A binder at this site on the UPF0489 family protein from Marinilabilia salmonicolor faced a mixed chemical problem. Nonpolar side chains lay among charged groups, loops and strand backbone, and covering any polar group meant replacing its hydrogen bonds to water. All structures and outcomes here came from computational prediction and may not reflect real binding.

Target sequence: MTNSIYCLRHRANINTFLTKSKTVVVYEDHRYILNILRYAFEHKILEKPINVISFDYHSDSYDNPSLLTLENINKVKSLGLKEFWNFIEFEHSIQDDDWLVSGMEYGLINDVALMFVKEIFSGIDFNKPYFDTEQNVHNPILIDTKSNSMEINTFKKIMENKFILDIDLDFASKVIEDKIYPYSSDELDVFF

Starting minibinder sequence: SLKKELKKLISLLKKYKKEKKKEEKSISPSSELKKDIDKAFDDFIKELKKTFGKNNVVLIIVN

The predicted pose of the binder on its target:
Amino acid sequence: MTNSIYCLRHRANINTFLTKSKTVVVYEDHRYILNILRYAFEHKILEKPINVISFDYHSDSYDNPSLLTLENINKVKSLGLKEFWNFIEFEHSIQDDDWLVSGMEYGLINDVALMFVKEIFSGIDFNKPYFDTEQNVHNPILIDTKSNSMEINTFKKIMENKFILDIDLDFASKVIEDKIYPYSSDELDVFF
Amino acid sequence: SLKKELKKLISLLKKYKKEKKKEEKSISPSSELKKDIDKAFDDFIKELKKTFGKNNVVLIIVN
């Protein structure tokens, strides 16, 4: 326990502070969302699986074949917290673009809305449900100013359940200081 | 407006992350900055609720 927390703190640069009503966790590499969720479930702070709403420039949806074998998934689901952290830190071969699919397959994440993605990388198809290796159904969706009524309804259902609000500050940096973020101010106003 | 509250929140979080890096030099983010972030989250979540109905944020993760 102590060594895993120490390792995560040093490598992940994880900082936590409490607001009046919210716990905020700040970290450097997106893959550590899995570590944070696993910790929260182990200590019964949250119940798995959890919904995610993510503001991110990238889709982070890589369905990494080496991670999606039944053998690996079953192994990972059986790990204790310390071993899971070591797996994410040292054995997870891709740093930050496969957390979404891995999270769904490892039973940590249920449904996901990715907000205003600009760069869609190779990965799962966001136009259909994702069926994990245990045949659970997940609804990973992209939400932007062109989203149709069905996508908006799915997004509303995600928000009706408990969810994690995830903010990638690379997205935030482009929104505040640089016009190169994917949507103009007018486009954002129309959507929100 | 939701856009306004999102921009405010993002600005404060960038400042927090910058001040957190100064902690390596024995300088911690101010309690006033943490208070401002708390209010900005409340305001943003309030606007999310107004735009999309219920929301049930239980944890905020920033990277």

Each trial made one or more swaps in the binder and was compared with the parent, the best design up to that point. The parent stayed the same unless a replacement is stated.

## Trial 1: K14S/V62I

The swaps changed Lys14 in the binder's first helix and Val62 in its strand. Neither had assignable contacts, because the starting design could not be placed reliably on the target. Predicted binding was essentially unchanged. The variant's placement was just as uncertain, leaving no structural explanation.

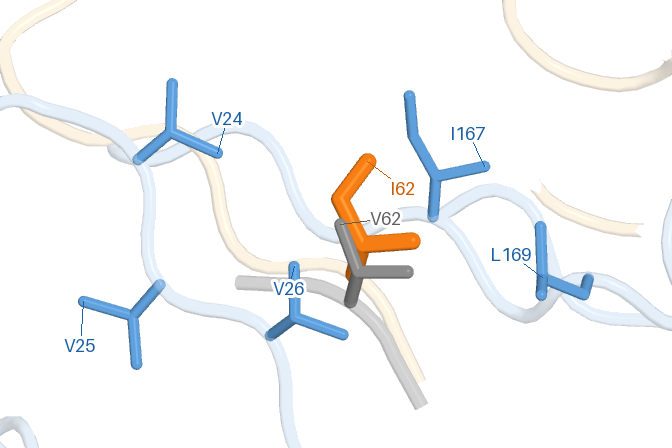
V62I is shown with target Val24, Val26 and Ile167, with the old side chain gray, the new one orange and target residues blue. In every panel, a dashed line is a polar contact in that particular model; the description keeps to bonds found in a majority of the models.

## Trial 2: V57M

Binder Val57, in the loop before the strand, likewise had no dependable contacts. With methionine there, predicted binding was stronger, and the variant became the parent. Met57 rested against target Phe163 and Leu165. Its longer, flexible side chain probably reached this nonpolar surface better than valine.

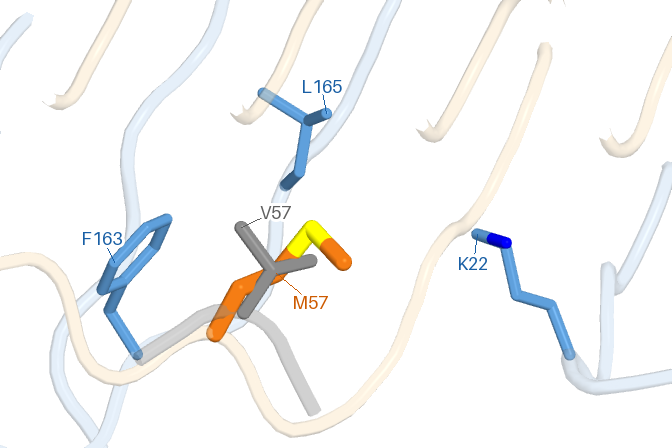
V57M is shown with target Lys22, Phe163 and Leu165.

## Trial 3: L48M/N55L

Leu48, in the binder's second helix, grazed target Met159, while loop residue Asn55 lay against target Met159 and Phe163. The calculation strongly favored the pair, which was carried forward. Leu55 kept the asparagine's partners, and Met48 brushed target Phe155 and Met159. Replacing a polar amide on a greasy surface was a plausible benefit, although neither swap was tested alone.

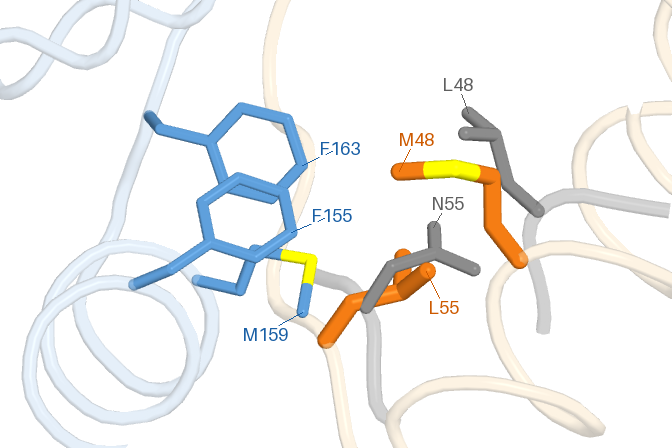
L48M/N55L is shown with target Phe155, Met159 and Phe163.

## Trial 4: V58P/I61L

Binder loop residue Val58 touched target Leu46 and Lys162 and made a backbone hydrogen bond to target Phe163. Ile61, in the binder's strand, sat against target Val25, Tyr27, Ile33, Ile36, Ile164 and Asp166. Predicted binding was much weaker. Leu61 kept those contacts, but Pro58, having no amide hydrogen, lost the backbone bond. Suspicion fell on proline, though this trial could not separate the swaps.

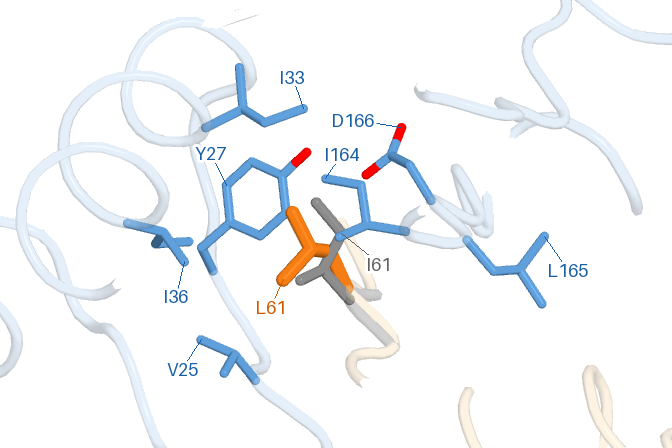
I61L is shown with target Val25, Tyr27, Ile33, Ile36 and Ile164.

## Trial 5: F52Y/I61L

I61L was next paired with a swap at Phe52, a residue of the binder's second helix that contacted target Phe155 and Met159. This combination was favored by the calculation and became the parent. Tyr52 kept the aromatic packing and also reached target Met115, while Leu61 had the same neighbors as isoleucine. The added reach may have helped, but the credit could not be divided.

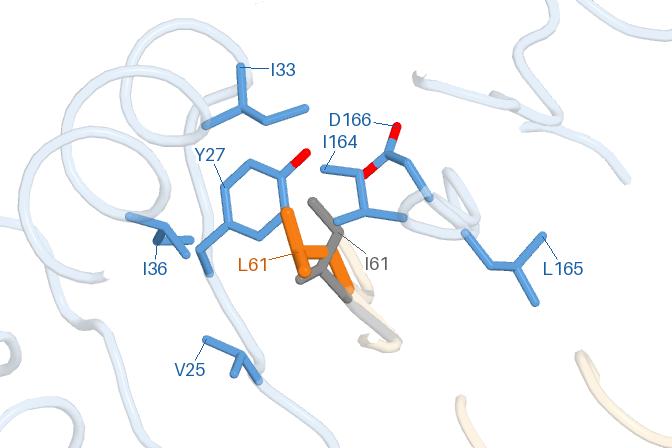
I61L is shown with target Val25, Tyr27, Ile33, Ile36 and Asp166.

## Trial 6: K34I/I45E

In the binder's second helix, Lys34 donated a hydrogen bond to the backbone of target Leu18, and Ile45 lightly touched target Lys22. The swaps weakened predicted binding. Ile34 traded the hydrogen bond for packing against target Phe17 and Thr19. Glu45 formed a salt bridge with target Lys22, but binder Asp38 lost its own, suggesting that the acids competed.

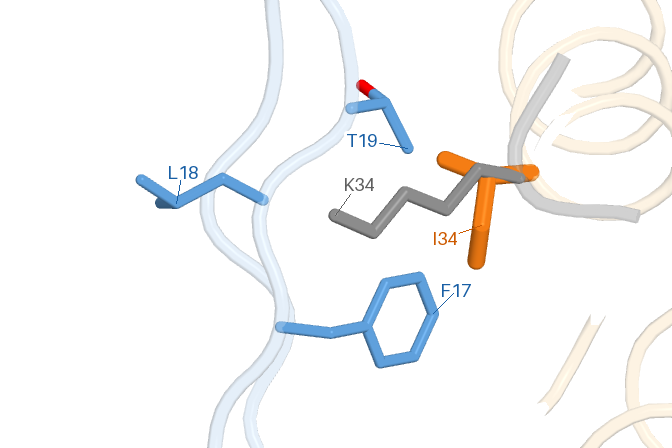
K34I is shown with target Phe17, Leu18 and Thr19.

## Trial 7: V58P

Proline alone replaced binder Val58, which touched target Leu46 and Lys162 and bonded to the backbone of target Phe163. The swap was strongly disfavored by the calculation. Side-chain packing survived, but the backbone bond again disappeared. Proline was thus sufficient for a large predicted loss, probably by disrupting the start of the strand pairing.

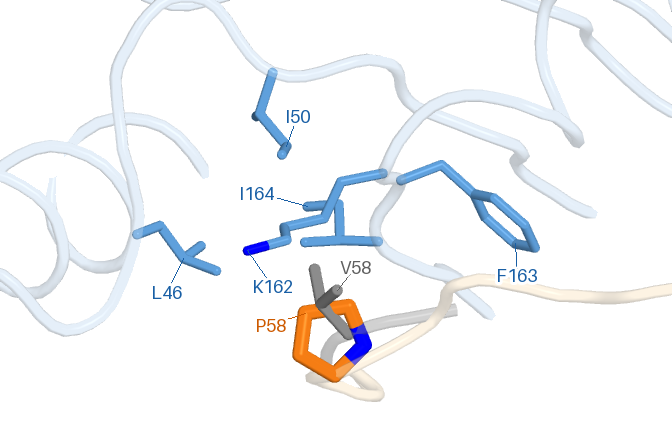
V58P is shown with target Leu46, Lys162 and Phe163.

## Trial 8: K20L/V62L

Lys20, in the binder's first helix, hydrogen-bonded to target Asn15. Binder Val62 paired with the backbone of target Val25 and Tyr27 and touched target Leu169. Predicted binding stayed about level. Leu20 only skimmed target Val26, while Leu62 kept the pairing and shifted its packing to target Val24, Val26 and Ile167. Gains and losses may have canceled.

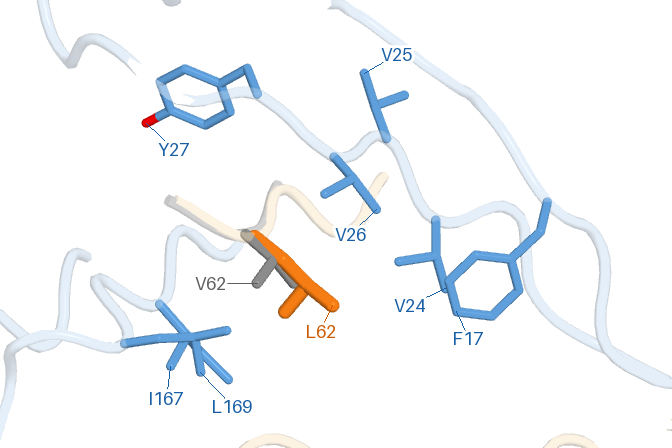
V62L is shown with target Val24, Val26, Ile167 and Leu169.

## Trial 9: I45E

Binder Ile45, in marginal contact with target Lys22, was now changed alone. Much weaker binding was predicted. Glu45 again formed a salt bridge with that lysine, while the binder's hydrogen bonds to target Asn15 and Leu18 were lost. The ion pair may not have repaid the cost of shedding water or of losing isoleucine's bulk. The milder decline in trial 6 suggested that K34I had partly compensated.

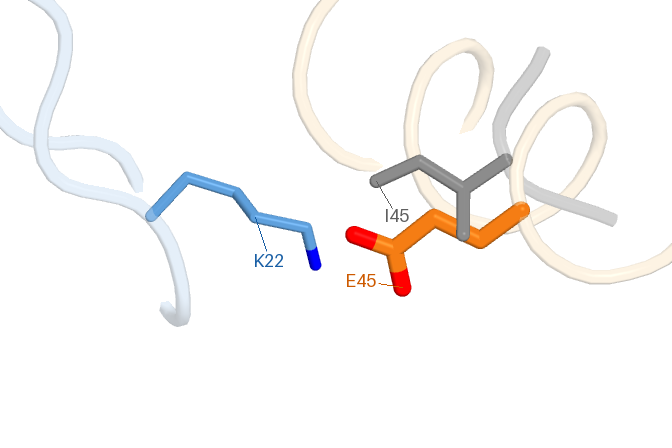
I45E is shown with target Lys22.

## Trial 10: K21R

Lys21, in the binder's first helix, had no persistent target contact. The calculation was indifferent to arginine there. Arg21 and binder Lys20 formed salt bridges with target Glu28, but such pairs probably added little if they remained exposed to water.

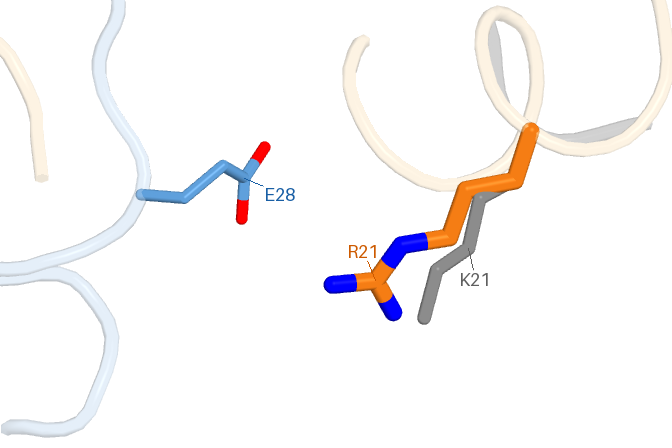
K21R is shown with target Glu28.

## Trial 11: V58P/L59M

Binder Val58, bonded to target Phe163, was changed along with strand residue Leu59, which contacted target Thr23, Val25 and Ile164. Predicted binding fell sharply. Met59 kept a backbone bond to target Leu165 and exchanged Ile164 for target Leu46, while Pro58 again lacked the Phe163 bond. Proline could account for the decline, leaving methionine's effect unresolved.

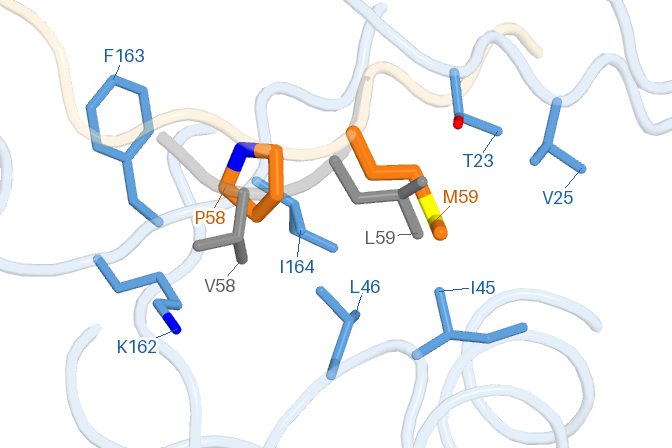
V58P/L59M is shown with target Thr23, Val25, Leu46, Phe163 and Ile164.

## Trial 12: V58P/I60A

The swap at binder Val58 was combined with shortening Ile60, a strand residue that lay against target Lys22 and Val24. The calculation strongly disfavored this variant. Ala60 lost that packing, though its backbone bonded to target Thr23 as well as Val25. Pro58 retained only target Leu46. With proline present, the cost of alanine could not be judged.

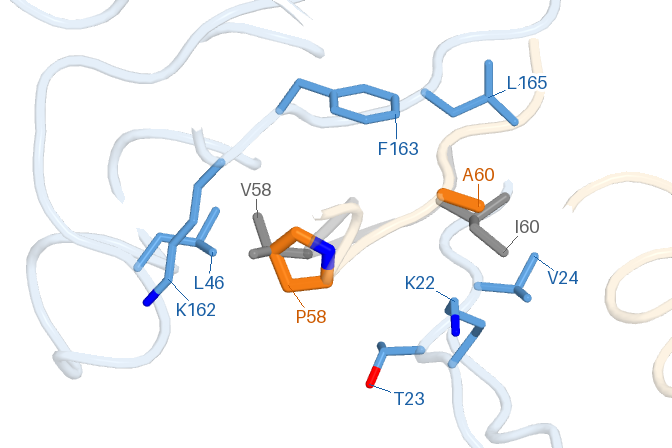
V58P/I60A is shown with target Lys22, Thr23, Val24, Leu46 and Phe163.

## Trial 13: G53D/V58I

Binder loop residue Gly53 grazed target Met159, and Val58 contacted target Leu46, Lys162 and Phe163. Predicted binding was far weaker. Ile58 preserved the backbone bond and added target Ile50, whereas Asp53 found no lasting partner, and binder Tyr52 left target Met115. The loop may have needed glycine's flexibility, but crowding by isoleucine was not excluded.

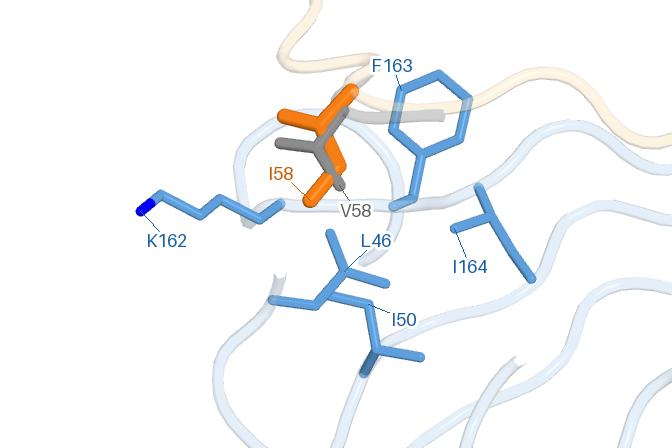
V58I is shown with target Leu46, Ile50, Lys162 and Phe163.

## Trial 14: L61F

Binder Leu61 occupied the largely nonpolar pocket lined by target Val25, Tyr27, Ile33, Ile36 and Ile164. Phenylalanine made no appreciable difference to predicted binding. The ring kept every contact and also reached target Leu37. The pocket apparently accepted several hydrophobic shapes without rewarding extra bulk.

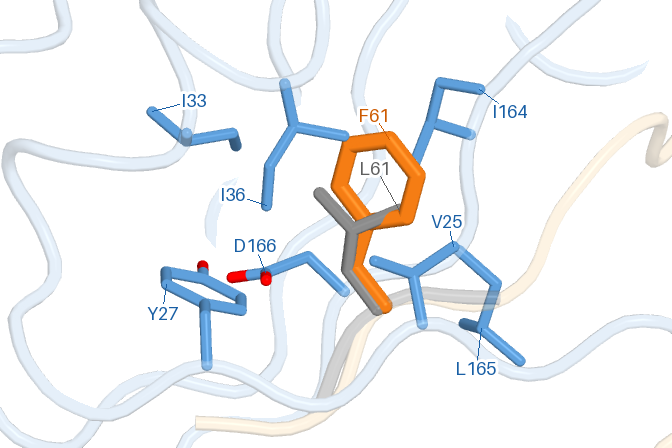
L61F is shown with target Val25, Tyr27, Ile33, Ile36 and Ile164.

## Trial 15: Y16L/L55Y

Tyr16, in the binder's first helix, hydrogen-bonded to target Asn15 and lay against target Phe17 and Val26. Binder Leu55 covered target Met159 and Phe163. The pair was heavily disfavored by the calculation, and the binder could no longer be placed reliably. Leucine could not supply the tyrosine's hydrogen bond, and Tyr55 may have been too large, but no contacts were available to distinguish these explanations.

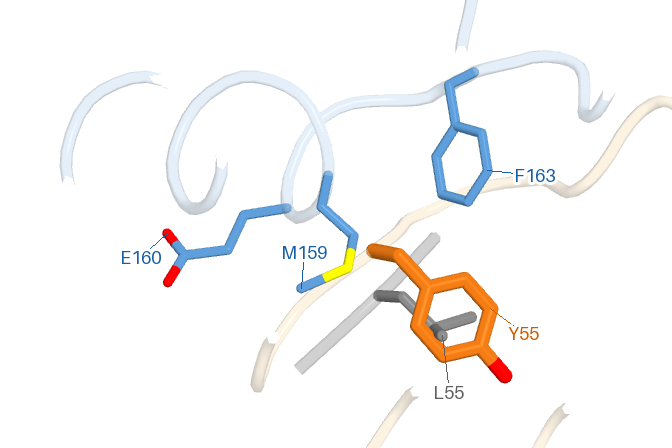
L55Y is shown with target Met159, Glu160 and Phe163, with the variant laid onto the parent's pose.

## Trial 16: N56G

Binder loop residue Asn56 made backbone bonds to target Met159 and Phe163 and rested against target Asn161 and Lys162. Predicted binding was weaker with glycine. The backbone bonds remained, but the packing vanished. Lost contact and a floppier loop were both plausible causes.

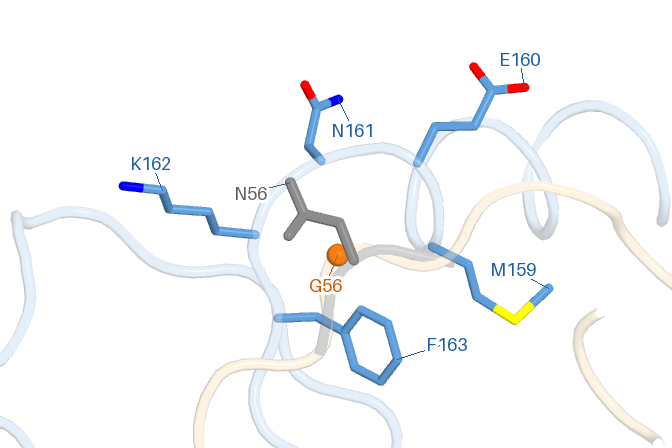
N56G is shown with target Met159, Asn161, Lys162 and Phe163.

## Trial 17: P29F/N63K

Pro29, between the binder's helices, contacted target Phe17. The binder's terminal Asn63 touched target Tyr27 and Asp168 and hydrogen-bonded to the backbone of target Glu28. The calculation disfavored the swaps. Phe29 made no consistent contact, and Lys63 lost the Glu28 bond while gaining salt bridges to target Asp168 and Asp170. The new ion pairs apparently did not offset the losses, though either swap could have been responsible.

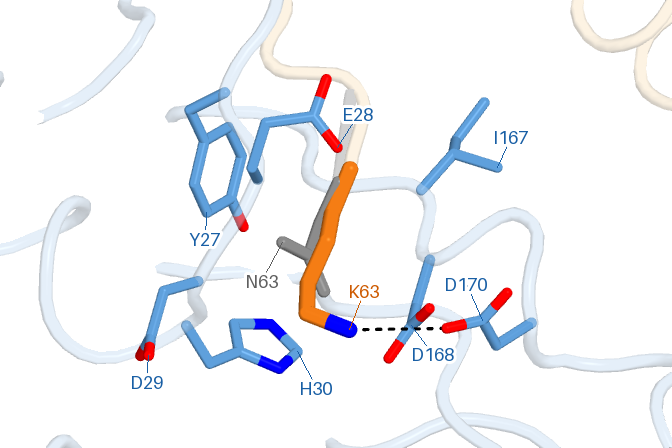
N63K is shown with target Tyr27, Glu28, Asp168 and Asp170.

## Trial 18: F44A

Phe44, in the binder's second helix, packed against target Phe55 and Leu165. Alanine greatly weakened predicted binding. Ala44 held no contact, the binder shifted, and its first helix lost packing against target Phe55 and Ile167. The ring had probably filled a hydrophobic space that helped position both helices.

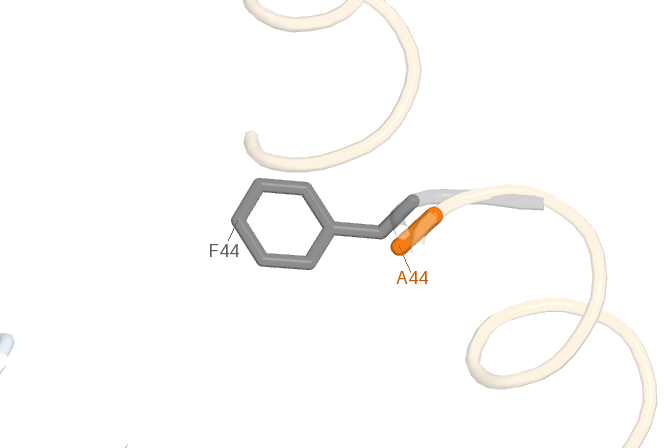
F44A is shown with the old binder laid onto the new pose, with no target residue close enough to be drawn.

## The resulting design

The best design overall came from trial 5 and carried L48M/F52Y/N55L/V57M/I61L. Its predicted binding was far stronger than that of the start, and its interface was modelled with confidence.

Final minibinder sequence: SLKKELKKLISLLKKYKKEKKKEEKSISPSSELKKDIDKAFDDFIKEMKKTYGKLNMVLILVN

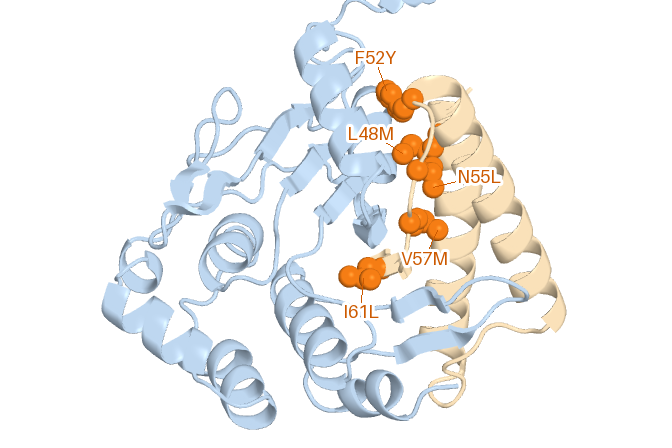
The final complex is shown with the target pale blue, the binder pale orange and side chains that differ from the start as orange spheres.

The predictions favored a binder whose backbone, from Asn56 to Asn63, hydrogen-bonded along target residues 163 to 169 and to target Val25 and Tyr27. Binder position 58 needed to keep its backbone bond to target Phe163, and position 56 did better with asparagine than glycine. Position 61 filled a nonpolar pocket, where leucine and phenylalanine served about equally.

Hydrophobic packing supported that strand. The calculation favored a large ring at binder position 44 against target Phe55 and Leu165, and methionine at 57 against target Phe163 and Leu165. Binder Met48, Tyr52 and Leu55 covered target Phe55, Met115, Phe155, Met159 and Phe163, although their individual contributions were not isolated. The binder's first helix added Leu6, Ile10 and Leu13 around target Leu169 and Phe171. Polar contacts included binder Tyr16 with target Asn15, and binder Asp38 and Asp42 with target Lys22.

The changes most clearly to avoid, by these predictions, were proline at binder position 58, glutamate at 45 and removal of the ring at 44. G53D/V58I and Y16L/L55Y were also strongly disfavored as pairs. No swap that introduced a salt bridge came with stronger predicted binding, so the evidence favored intact backbone pairing and well-fitted nonpolar side chains over added charge.